The target is the type IV secretion system putative lipoprotein VirB7 from Enterobacterales.

Target sequence: MRKTTVAALAALALAGCSMKPHTAVTPGDLLHHNFVLQSVDGDTAKSPAGGGLLNLEFGENLHVSGTMCNRFFGQGQLRDGVLTVKSLATTRKLCPDEQRNRWDRVIGTVLENGAEVTLNAQQLTLTGSGHTLIYTLRDWVY

Starting antibody Fv, with each chain numbered sequentially: VH: QITLKESGPTLVKPTQTLTLTCTVSGFSLKYYKIHWIRQPPGKALEWLGVILKDGKAHYNAAFMSRLTITKDNSKNQVVLTMNNMDPVDTATYYCARSDSFKGFFDYWGQGTLVTVSS VL: DIQMTQSPSSLSASVGDRVTITCKASQDIDDYLAWYQQKPGKAPKLLIYDADMRHTGVPDRFSGSGYGTDFTFTISSLQPEDIATYFCQQSKKVTLTFGQGTKLEIK

The predicted pose of the binder on its target:
Amino acid sequence: MRKTTVAALAALALAGCSMKPHTAVTPGDLLHHNFVLQSVDGDTAKSPAGGGLLNLEFGENLHVSGTMCNRFFGQGQLRDGVLTVKSLATTRKLCPDEQRNRWDRVIGTVLENGAEVTLNAQQLTLTGSGHTLIYTLRDWVY
Amino acid sequence: QITLKESGPTLVKPTQTLTLTCTVSGFSLKYYKIHWIRQPPGKALEWLGVILKDGKAHYNAAFMSRLTITKDNSKNQVVLTMNNMDPVDTATYYCARSDSFKGFFDYWGQGTLVTVSS
Amino acid sequence: DIQMTQSPSSLSASVGDRVTITCKASQDIDDYLAWYQQKPGKAPKLLIYDADMRHTGVPDRFSGSGYGTDFTFTISSLQPEDIATYFCQQSKKVTLTFGQGTKLEIK
Repeated sequence: MRKTTVAALAALALAGCSMKPHTAVTPGDLLHHNFVLQSVDGDTAKSPAGGGLLNLEFGENLHVSGTMCNRFFGQGQLRDGVLTVKSLATTRKLCPDEQRNRWDRVIGTVLENGAEVTLNAQQLTLTGSGHTLIYTLRDWVY
Repeated sequence: QITLKESGPTLVKPTQTLTLTCTVSGFSLKYYKIHWIRQPPGKALEWLGVILKDGKAHYNAAFMSRLTITKDNSKNQVVLTMNNMDPVDTATYYCARSDSFKGFFDYWGQGTLVTVSS
Repeated sequence: DIQMTQSPSSLSASVGDRVTITCKASQDIDDYLAWYQQKPGKAPKLLIYDADMRHTGVPDRFSGSGYGTDFTFTISSLQPEDIATYFCQQSKKVTLTFGQGTKLEIK
């Protein structure tokens, strides 16, 4: 039996604390919302006034898109609180901000490998591949 | 197939109230906003207002004293009411949708020309 | 309100030419800028959103760029079916506003 690897992944997915916390994220919690990045691994996102948003948004059928340095997008799947985007696509540019260039790789790895997602009030947290990303809900209201 | 279609009178007399209905199909008003935009002949487009997914409306300040936008999710309809019509209000009226978190219009109705004259 | 000013008001070009249209906002609108194509008697059609993102099904000869107040729309190689009026639209602030349009003709 493919032992620890498969069992560990299943256990981690279900070990989100007490089983299925009643705050477990559903597609309905994410769909048609935009979230703006607050921090990556404790490093606060430096948000220039009116500058390019570092965001994560969920469109129809859980299409995922957003920006760090580059725009990224792909088809998301949410299963047992784990969000995965296989075959994530990106644009290809280099930003003067080296932190944003590095965060392109972070968001790519986290989404392709699968991220545990929690939503508490307006705070969205992605955890995966050794990283923690924190976002705040910010929809365009009109 | 996503569609929006405007319906209502095509000729209105000055001072009368215009009522236009936008009937939508292929998507849910639960997740999308509906905007009203008009285009006077040969002129630029003018945004009139929007009704949000929660039923609240916002209006162009230049028109807000004369406009009401309402919706009925069960009928897939959004209604524009514009009071005290004047010949300068002659235009093609469009309804268009945007995702709840976006401000651009990915699908438009075909438009309906409303002529205001005696 | 944020005023959107397009240049030029009209232009004439040959098939295969590179066409550039600009849009200037009276205030900073970040990248909340869309481009539309409108053919006579028809509703507008979305081409570009978020300043540089091509809408689904739009040919790759259409592109956009810009951030803040100055935006550019480009047709890399003009085709006969591209005869239309093109206009920009900002969505940073309500009231939403449109450029006055650029009428594109083929020589």

All structures and binding changes described here are computational predictions, not experimental observations.

## Variant 1

The first variant carries heavy-chain F101->L + K102->V, both in CDR-H3. In the starting design, which is our template, F101 packs against target H32, H33, N34, E57, F58 and D139, while K102 forms a salt bridge with E57.

The pair is predicted to be strongly deleterious and is dropped. No reliable bound structure emerges. Valine cannot keep the salt bridge and leucine offers less surface than phenylalanine, so either mutation could be responsible.

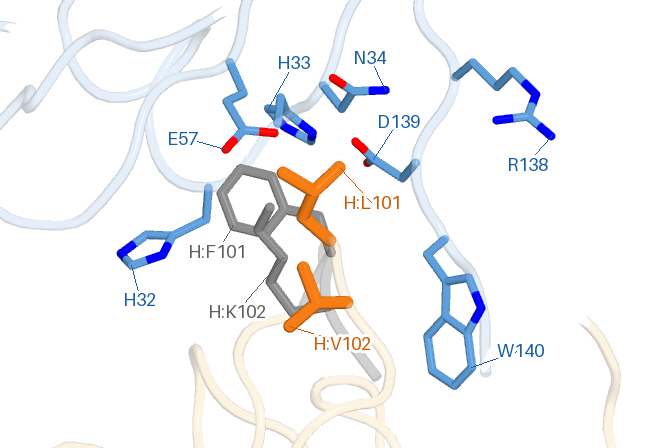
Heavy-chain F101->L + K102->V laid onto the template's pose, with old side chains gray, new ones orange and target residues, including H32, E57 and D139, blue. Here and below, any dashes link polar atoms that lie close in one sampled model; the text goes by what most predictions agree on, which may be fewer bonds.

## Variant 2

Heavy-chain F101->G, made alone, removes the ring that lies against target H32 through N34.

This variant scores far below the template, and its placement on the target is uncertain. Glycine probably leaves a gap at the interface, and it may also loosen CDR-H3.

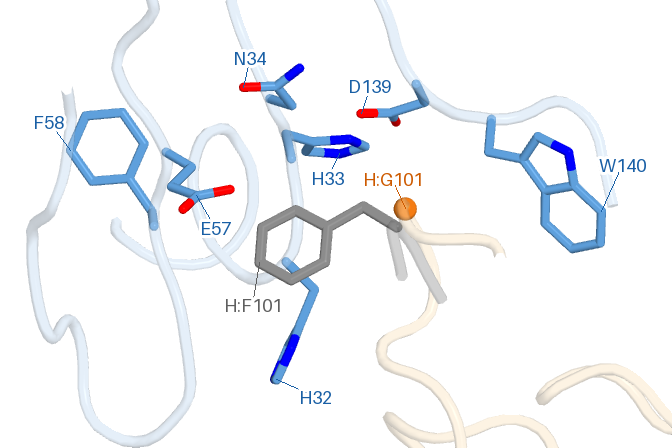
Heavy-chain F101->G beside target H32, H33, N34, E57 and D139.

## Variant 3

Heavy-chain S100->T + F101->L changes the same phenylalanine along with its neighbor, a serine that hydrogen-bonds to the backbone of target H32.

The prediction is strongly deleterious, with no dependable pose, so the template stands. Leucine at 101 is shared with variant 1, which makes it a suspect, but in neither case does it appear alone.

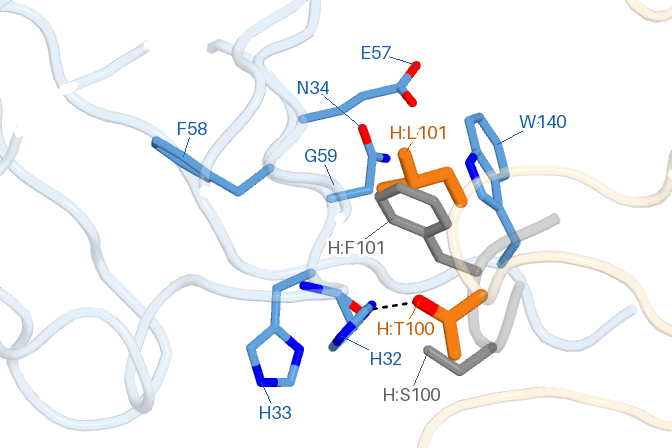
Heavy-chain S100->T + F101->L near target H32, H33, N34 and E57.

## Variant 4

Light-chain D50->G alters a CDR-L2 aspartate that holds target R71 through a salt bridge and a backbone hydrogen bond. Light-chain D31 and D52 pair with the same arginine.

The mutation scores far below the template, and the complex cannot be modelled with confidence. The neighboring aspartates apparently cannot cover for D50, although glycine's flexibility may add to the cost of the lost charge.

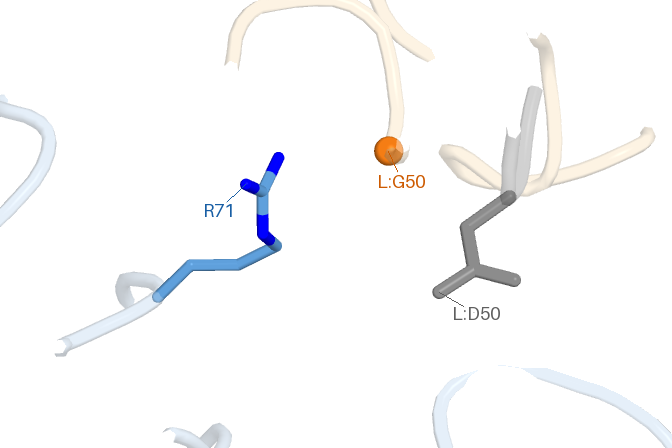
Light-chain D50->G and target R71.

## Variant 5

Heavy-chain L52->Y + F101->Y places tyrosine at two packing positions. L52, in CDR-H2, rests against target V141 and Y142, and F101 covers the patch around target H32 and E57.

Together they are predicted to be deleterious, and neither is kept. Y101 retains most of the phenylalanine's contacts, losing target F58, while Y52 only grazes V141. Heavy-chain H58 leaves target Y142, and target R71 loses its salt bridge to light-chain D31 and its backbone hydrogen bond with light-chain D50. Such scattered losses suggest that the larger side chains shift how the antibody sits.

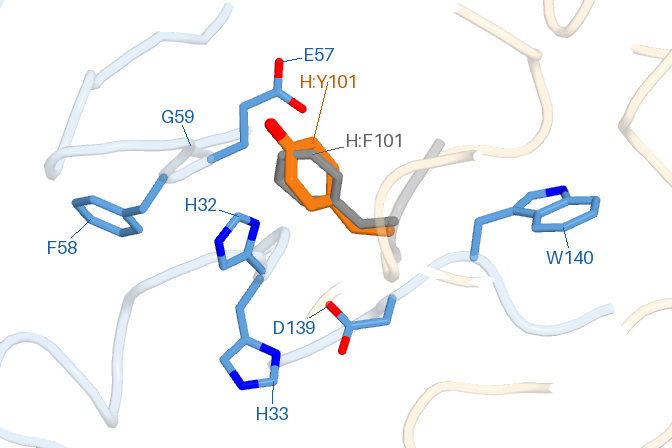
Heavy-chain F101->Y among target H32, H33, E57, F58 and D139.

## Variant 6

Light-chain S91->F enlarges a CDR-L3 residue that makes a backbone hydrogen bond with target W140.

It is predicted to be neutral, so the template keeps serine. The hydrogen bond survives, as a main-chain interaction can, but the ring finds no steady packing on the target, which may explain the lack of gain. Heavy-chain L52 also loses touch with target V141.

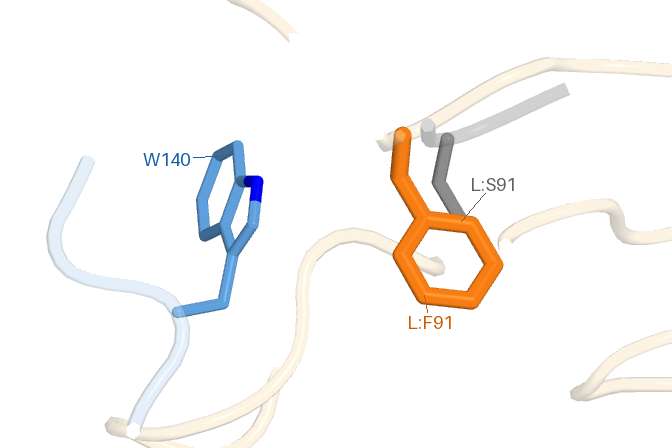
Light-chain S91->F next to target W140.

## Variant 7

This variant combines heavy-chain K53->R + light-chain S91->W. K53, in CDR-H2, only brushes target H32 and H33, and S91 has its backbone bond with target W140.

The combination scores above the template and replaces it. The contacts do not explain why: R53 still only brushes the histidines, W91 has no steady target contact, and heavy-chain L52 loses target V141. Neither mutation can be given the credit alone.

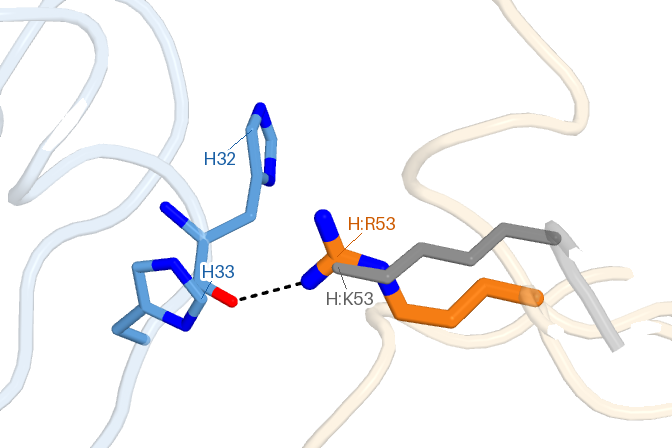
Heavy-chain K53->R near target H32 and H33.

## Variant 8

Heavy-chain G103->M adds a side chain at a CDR-H3 position that has no stable contact with the target.

The mutation is predicted to be beneficial and joins the template. M103 packs against target W140 and V141, and burying this hydrophobic surface is the likely source of the gain. Other heavy-chain residues adjust too: V50 meets W140, while K33 and R53 hydrogen-bond to the backbones of target D139 and L31, respectively. Heavy-chain F101 moves off target H32 and H33.

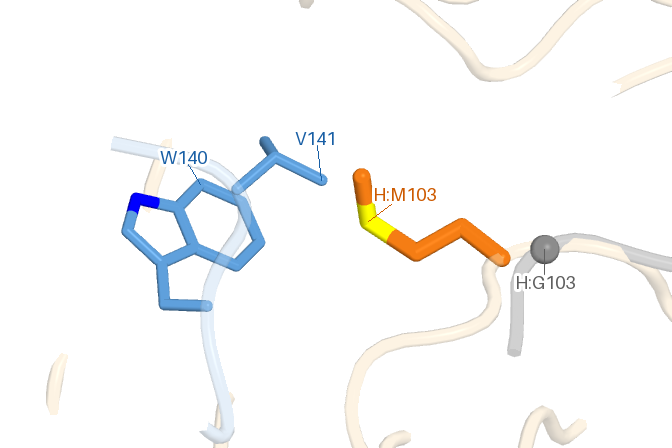
Heavy-chain G103->M with target W140 and V141.

## Variant 9

Heavy-chain D99->G removes a CDR-H3 side chain that both hydrogen-bonds to target H32 and packs against it.

The result scores far below the template. G99 makes no lasting contact, heavy-chain R53 loses its bond to target L31, and heavy-chain S100 loses its bond to target N34 and its packing on E57. The aspartate therefore seems to help position its neighbors as well as hold H32.

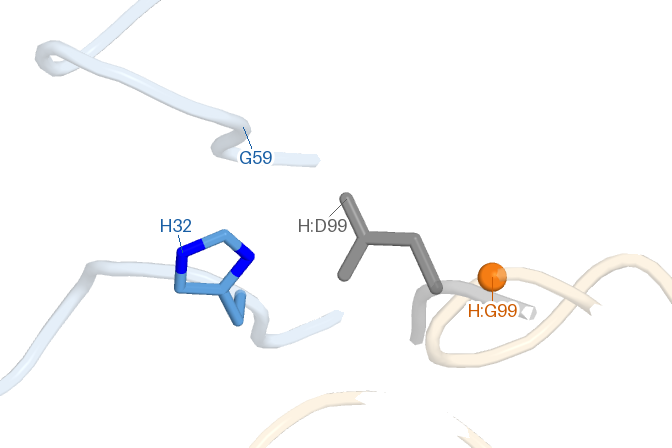
Heavy-chain D99->G beside target H32 and G59.

## Variant 10

Light-chain K93->I swaps charge for hydrophobicity at a CDR-L3 position in glancing contact with target Y142.

The prediction is neutral, and the mutation is not adopted. Isoleucine also just skims Y142, so the position is probably too peripheral for this swap to matter.

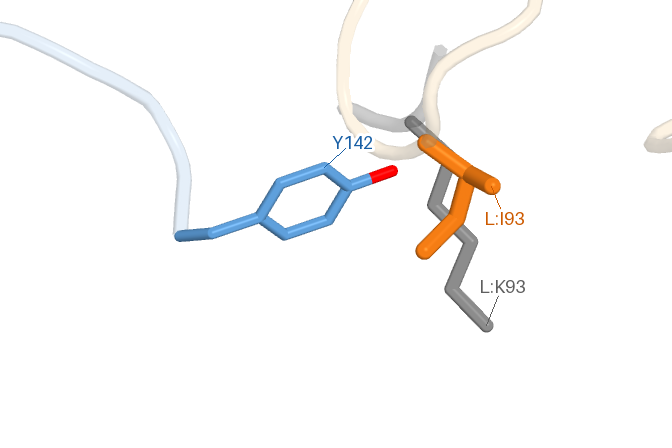
Light-chain K93->I near target Y142.

## Variant 11

Next comes heavy-chain L52->A + light-chain M53->I. In the current template, L52 lies against target W140, and M53, in CDR-L2, against target F73.

This pair is predicted to be strongly deleterious. A52 still reaches W140, but I53 leaves F73 and only grazes target R71. Heavy-chain S100 trades its contacts with target N34 and E57 for packing on D139. A smaller side chain at one site and a branched one at the other may unsettle the fit, though their effects cannot be separated.

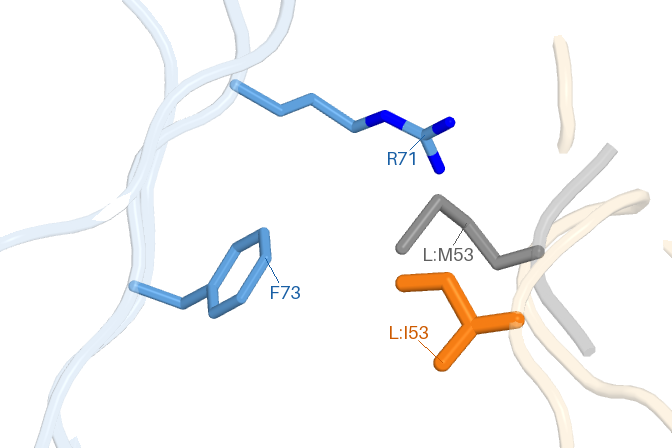
Light-chain M53->I with target R71 and F73.

## Variant 12

Heavy-chain D99->G + K102->G replaces the aspartate that holds target H32 and the lysine that packs and forms a salt bridge with target E57.

The variant scores far below the template and yields no trustworthy pose. Variant 9 shows that D99->G is very costly alone, so this result says little about K102 itself.

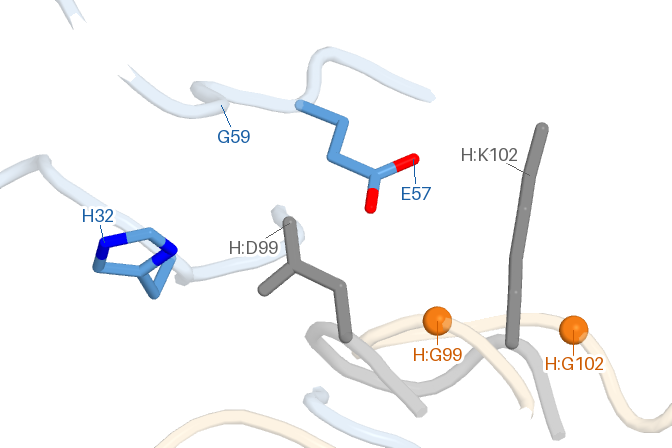
Heavy-chain D99->G + K102->G near target H32, E57 and G59.

## Variant 13

Heavy-chain H58->Y exchanges one ring for another where CDR-H2 packs against target W140.

The exchange is predicted to be neutral, and histidine stays. Tyrosine also packs against W140, suggesting that either ring serves. Elsewhere, heavy-chain F101 gains contact with target R138 while heavy-chain K102 loses its salt bridge to target E57, changes that may offset each other.

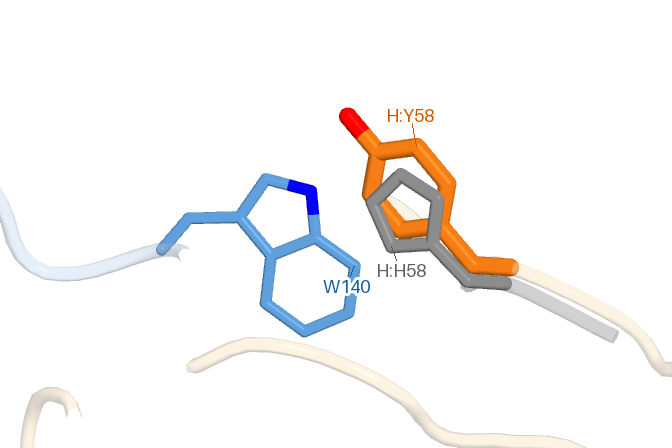
Heavy-chain H58->Y beside target W140.

## Variant 14

Here the mutations are heavy-chain S100->W + light-chain D52->Q. S100 hydrogen-bonds to target E57 and the N34 backbone, and D52 forms a salt bridge with target R71.

The pair scores about level with the template and is not carried forward. W100 packs against target H32, H33, E57 and G59 and keeps a hydrogen bond to E57, whereas Q52 gives up R71 and barely reaches target T91. Heavy-chain R53 gains a salt bridge to target D139, but heavy-chain Y32, K33 and V50 lose contacts, and D99 and K102 end up near like charges. Gains and losses plausibly cancel.

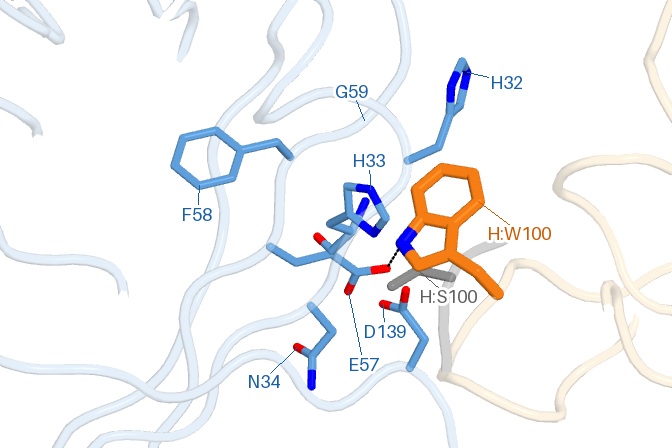
Heavy-chain S100->W among target H32, H33, N34, E57 and G59.

## Variant 15

Heavy-chain F101->K + light-chain D50->W changes the chemistry at both sites. F101 now packs against target N34, L53, D139 and W140, and D50 makes a backbone hydrogen bond with target R71.

A strongly deleterious effect is predicted, and no bound arrangement is convincing. Lysine may bring an unwelcome charge into a packing site, and tryptophan may crowd R71 while removing an acid beside it. Either could be enough.

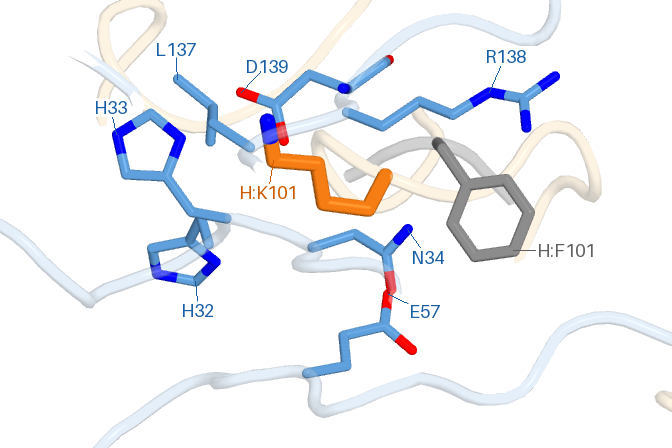
Heavy-chain F101->K laid onto the template's pose, near target N34, E57, R138 and D139.

## Variant 16

In heavy-chain K33->H + light-chain D52->Q, the CDR-H1 lysine being replaced packs against target W140 and hydrogen-bonds to the D139 backbone. D52 pairs with target R71.

This variant scores far below the template. H33 keeps the hydrogen bond but not the packing, and Q52 has no steady contact. Heavy-chain S100 loses target N34 and E57, and heavy-chain K102 sits near the like charge of R71. Since D52->Q also appears in neutral variant 14, K33->H may be the larger problem, unless S100->W masks the cost of glutamine there.

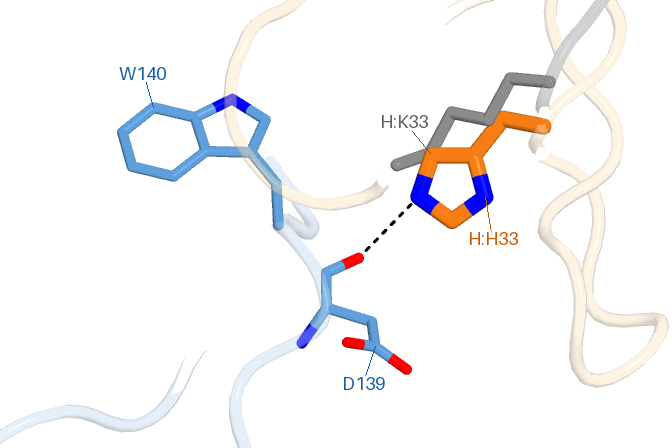
Heavy-chain K33->H with target D139 and W140.

## Variant 17

Heavy-chain F101->V + light-chain K92->R shrinks the residue lying against target N34, L53, D139 and W140, and replaces a CDR-L3 lysine that only grazes target V141.

The pair is predicted to be beneficial and becomes the template. V101 packs against N34 and V141, and R92 hydrogen-bonds to the backbone of target G50 and G51. Heavy-chain M103 and light-chain W91 now engage target Y142, and light-chain D50 regains its salt bridge to target R71, although heavy-chain K33 and S100 lose some contacts.

Arginine's broad guanidinium group suits exposed backbone carbonyls, and valine may suffice now that M103 supplies packing nearby. Because the mutations arrive together, valine could be helpful or merely tolerated.

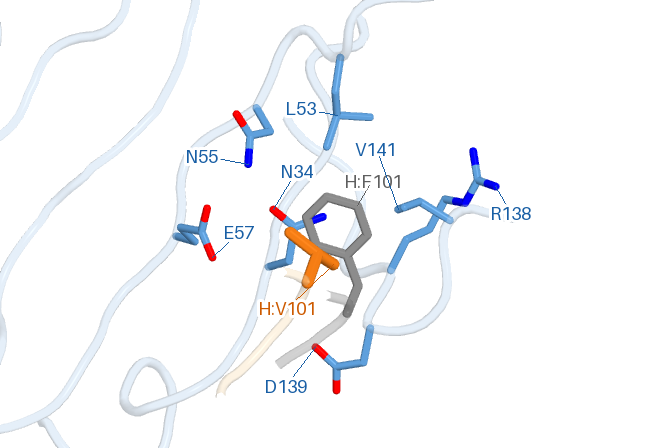
Heavy-chain F101->V among target N34, L53, D139 and V141.

## The resulting design

Variant 17 is the best design overall, scoring far above the start with a confidently predicted interface. It carries heavy-chain K53->R + F101->V + G103->M and light-chain S91->W + K92->R.

Final sequence: VH: QITLKESGPTLVKPTQTLTLTCTVSGFSLKYYKIHWIRQPPGKALEWLGVILRDGKAHYNAAFMSRLTITKDNSKNQVVLTMNNMDPVDTATYYCARSDSVKMFFDYWGQGTLVTVSS VL: DIQMTQSPSSLSASVGDRVTITCKASQDIDDYLAWYQQKPGKAPKLLIYDADMRHTGVPDRFSGSGYGTDFTFTISSLQPEDIATYFCQQWRKVTLTFGQGTKLEIK

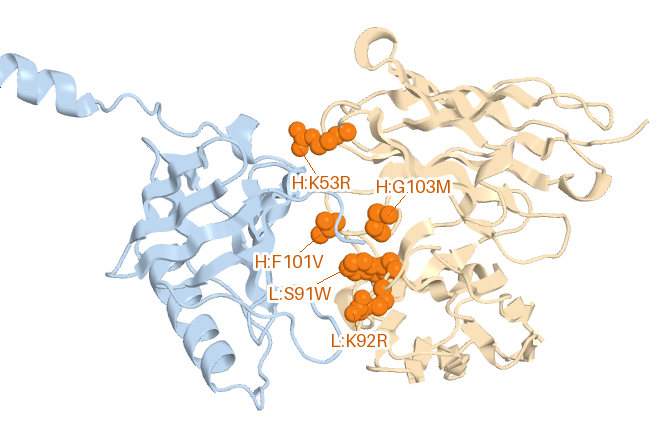
The whole final complex, with the target pale blue, the antibody pale orange and side chains that differ from the start as orange spheres.

## What the predictions favor

The predictions favor hydrophobic cover over target W140, V141 and Y142, supplied by heavy-chain V50, L52, H58, V101 and M103 and by light-chain V94. Methionine at heavy-chain 103 has the cleanest support, as the only beneficial mutation made alone.

Around target H32, H33 and E57, they favor hydrogen bonds and matched charges from the heavy chain: aspartate at 99 most clearly, along with arginine at 53, serine at 100 and lysine at 102, flanked by tyrosines at 31 and 32. Target R71 is met by light-chain aspartates at 31, 50 and 52. Long basic side chains reach the target backbone, from heavy-chain K33 to D139 and from light-chain R92 to G50 and G51.

The clearest thing to avoid is glycine at heavy-chain 99 or 101 or at light-chain 50. Heavy-chain 101 appears to need a nonpolar side chain that fits its surroundings, since phenylalanine and valine each serve in a template while variants with leucine, tyrosine or lysine score lower. Replacing heavy-chain K33, L52 or K102 or light-chain M53 also looks risky, though that evidence comes only from paired mutations.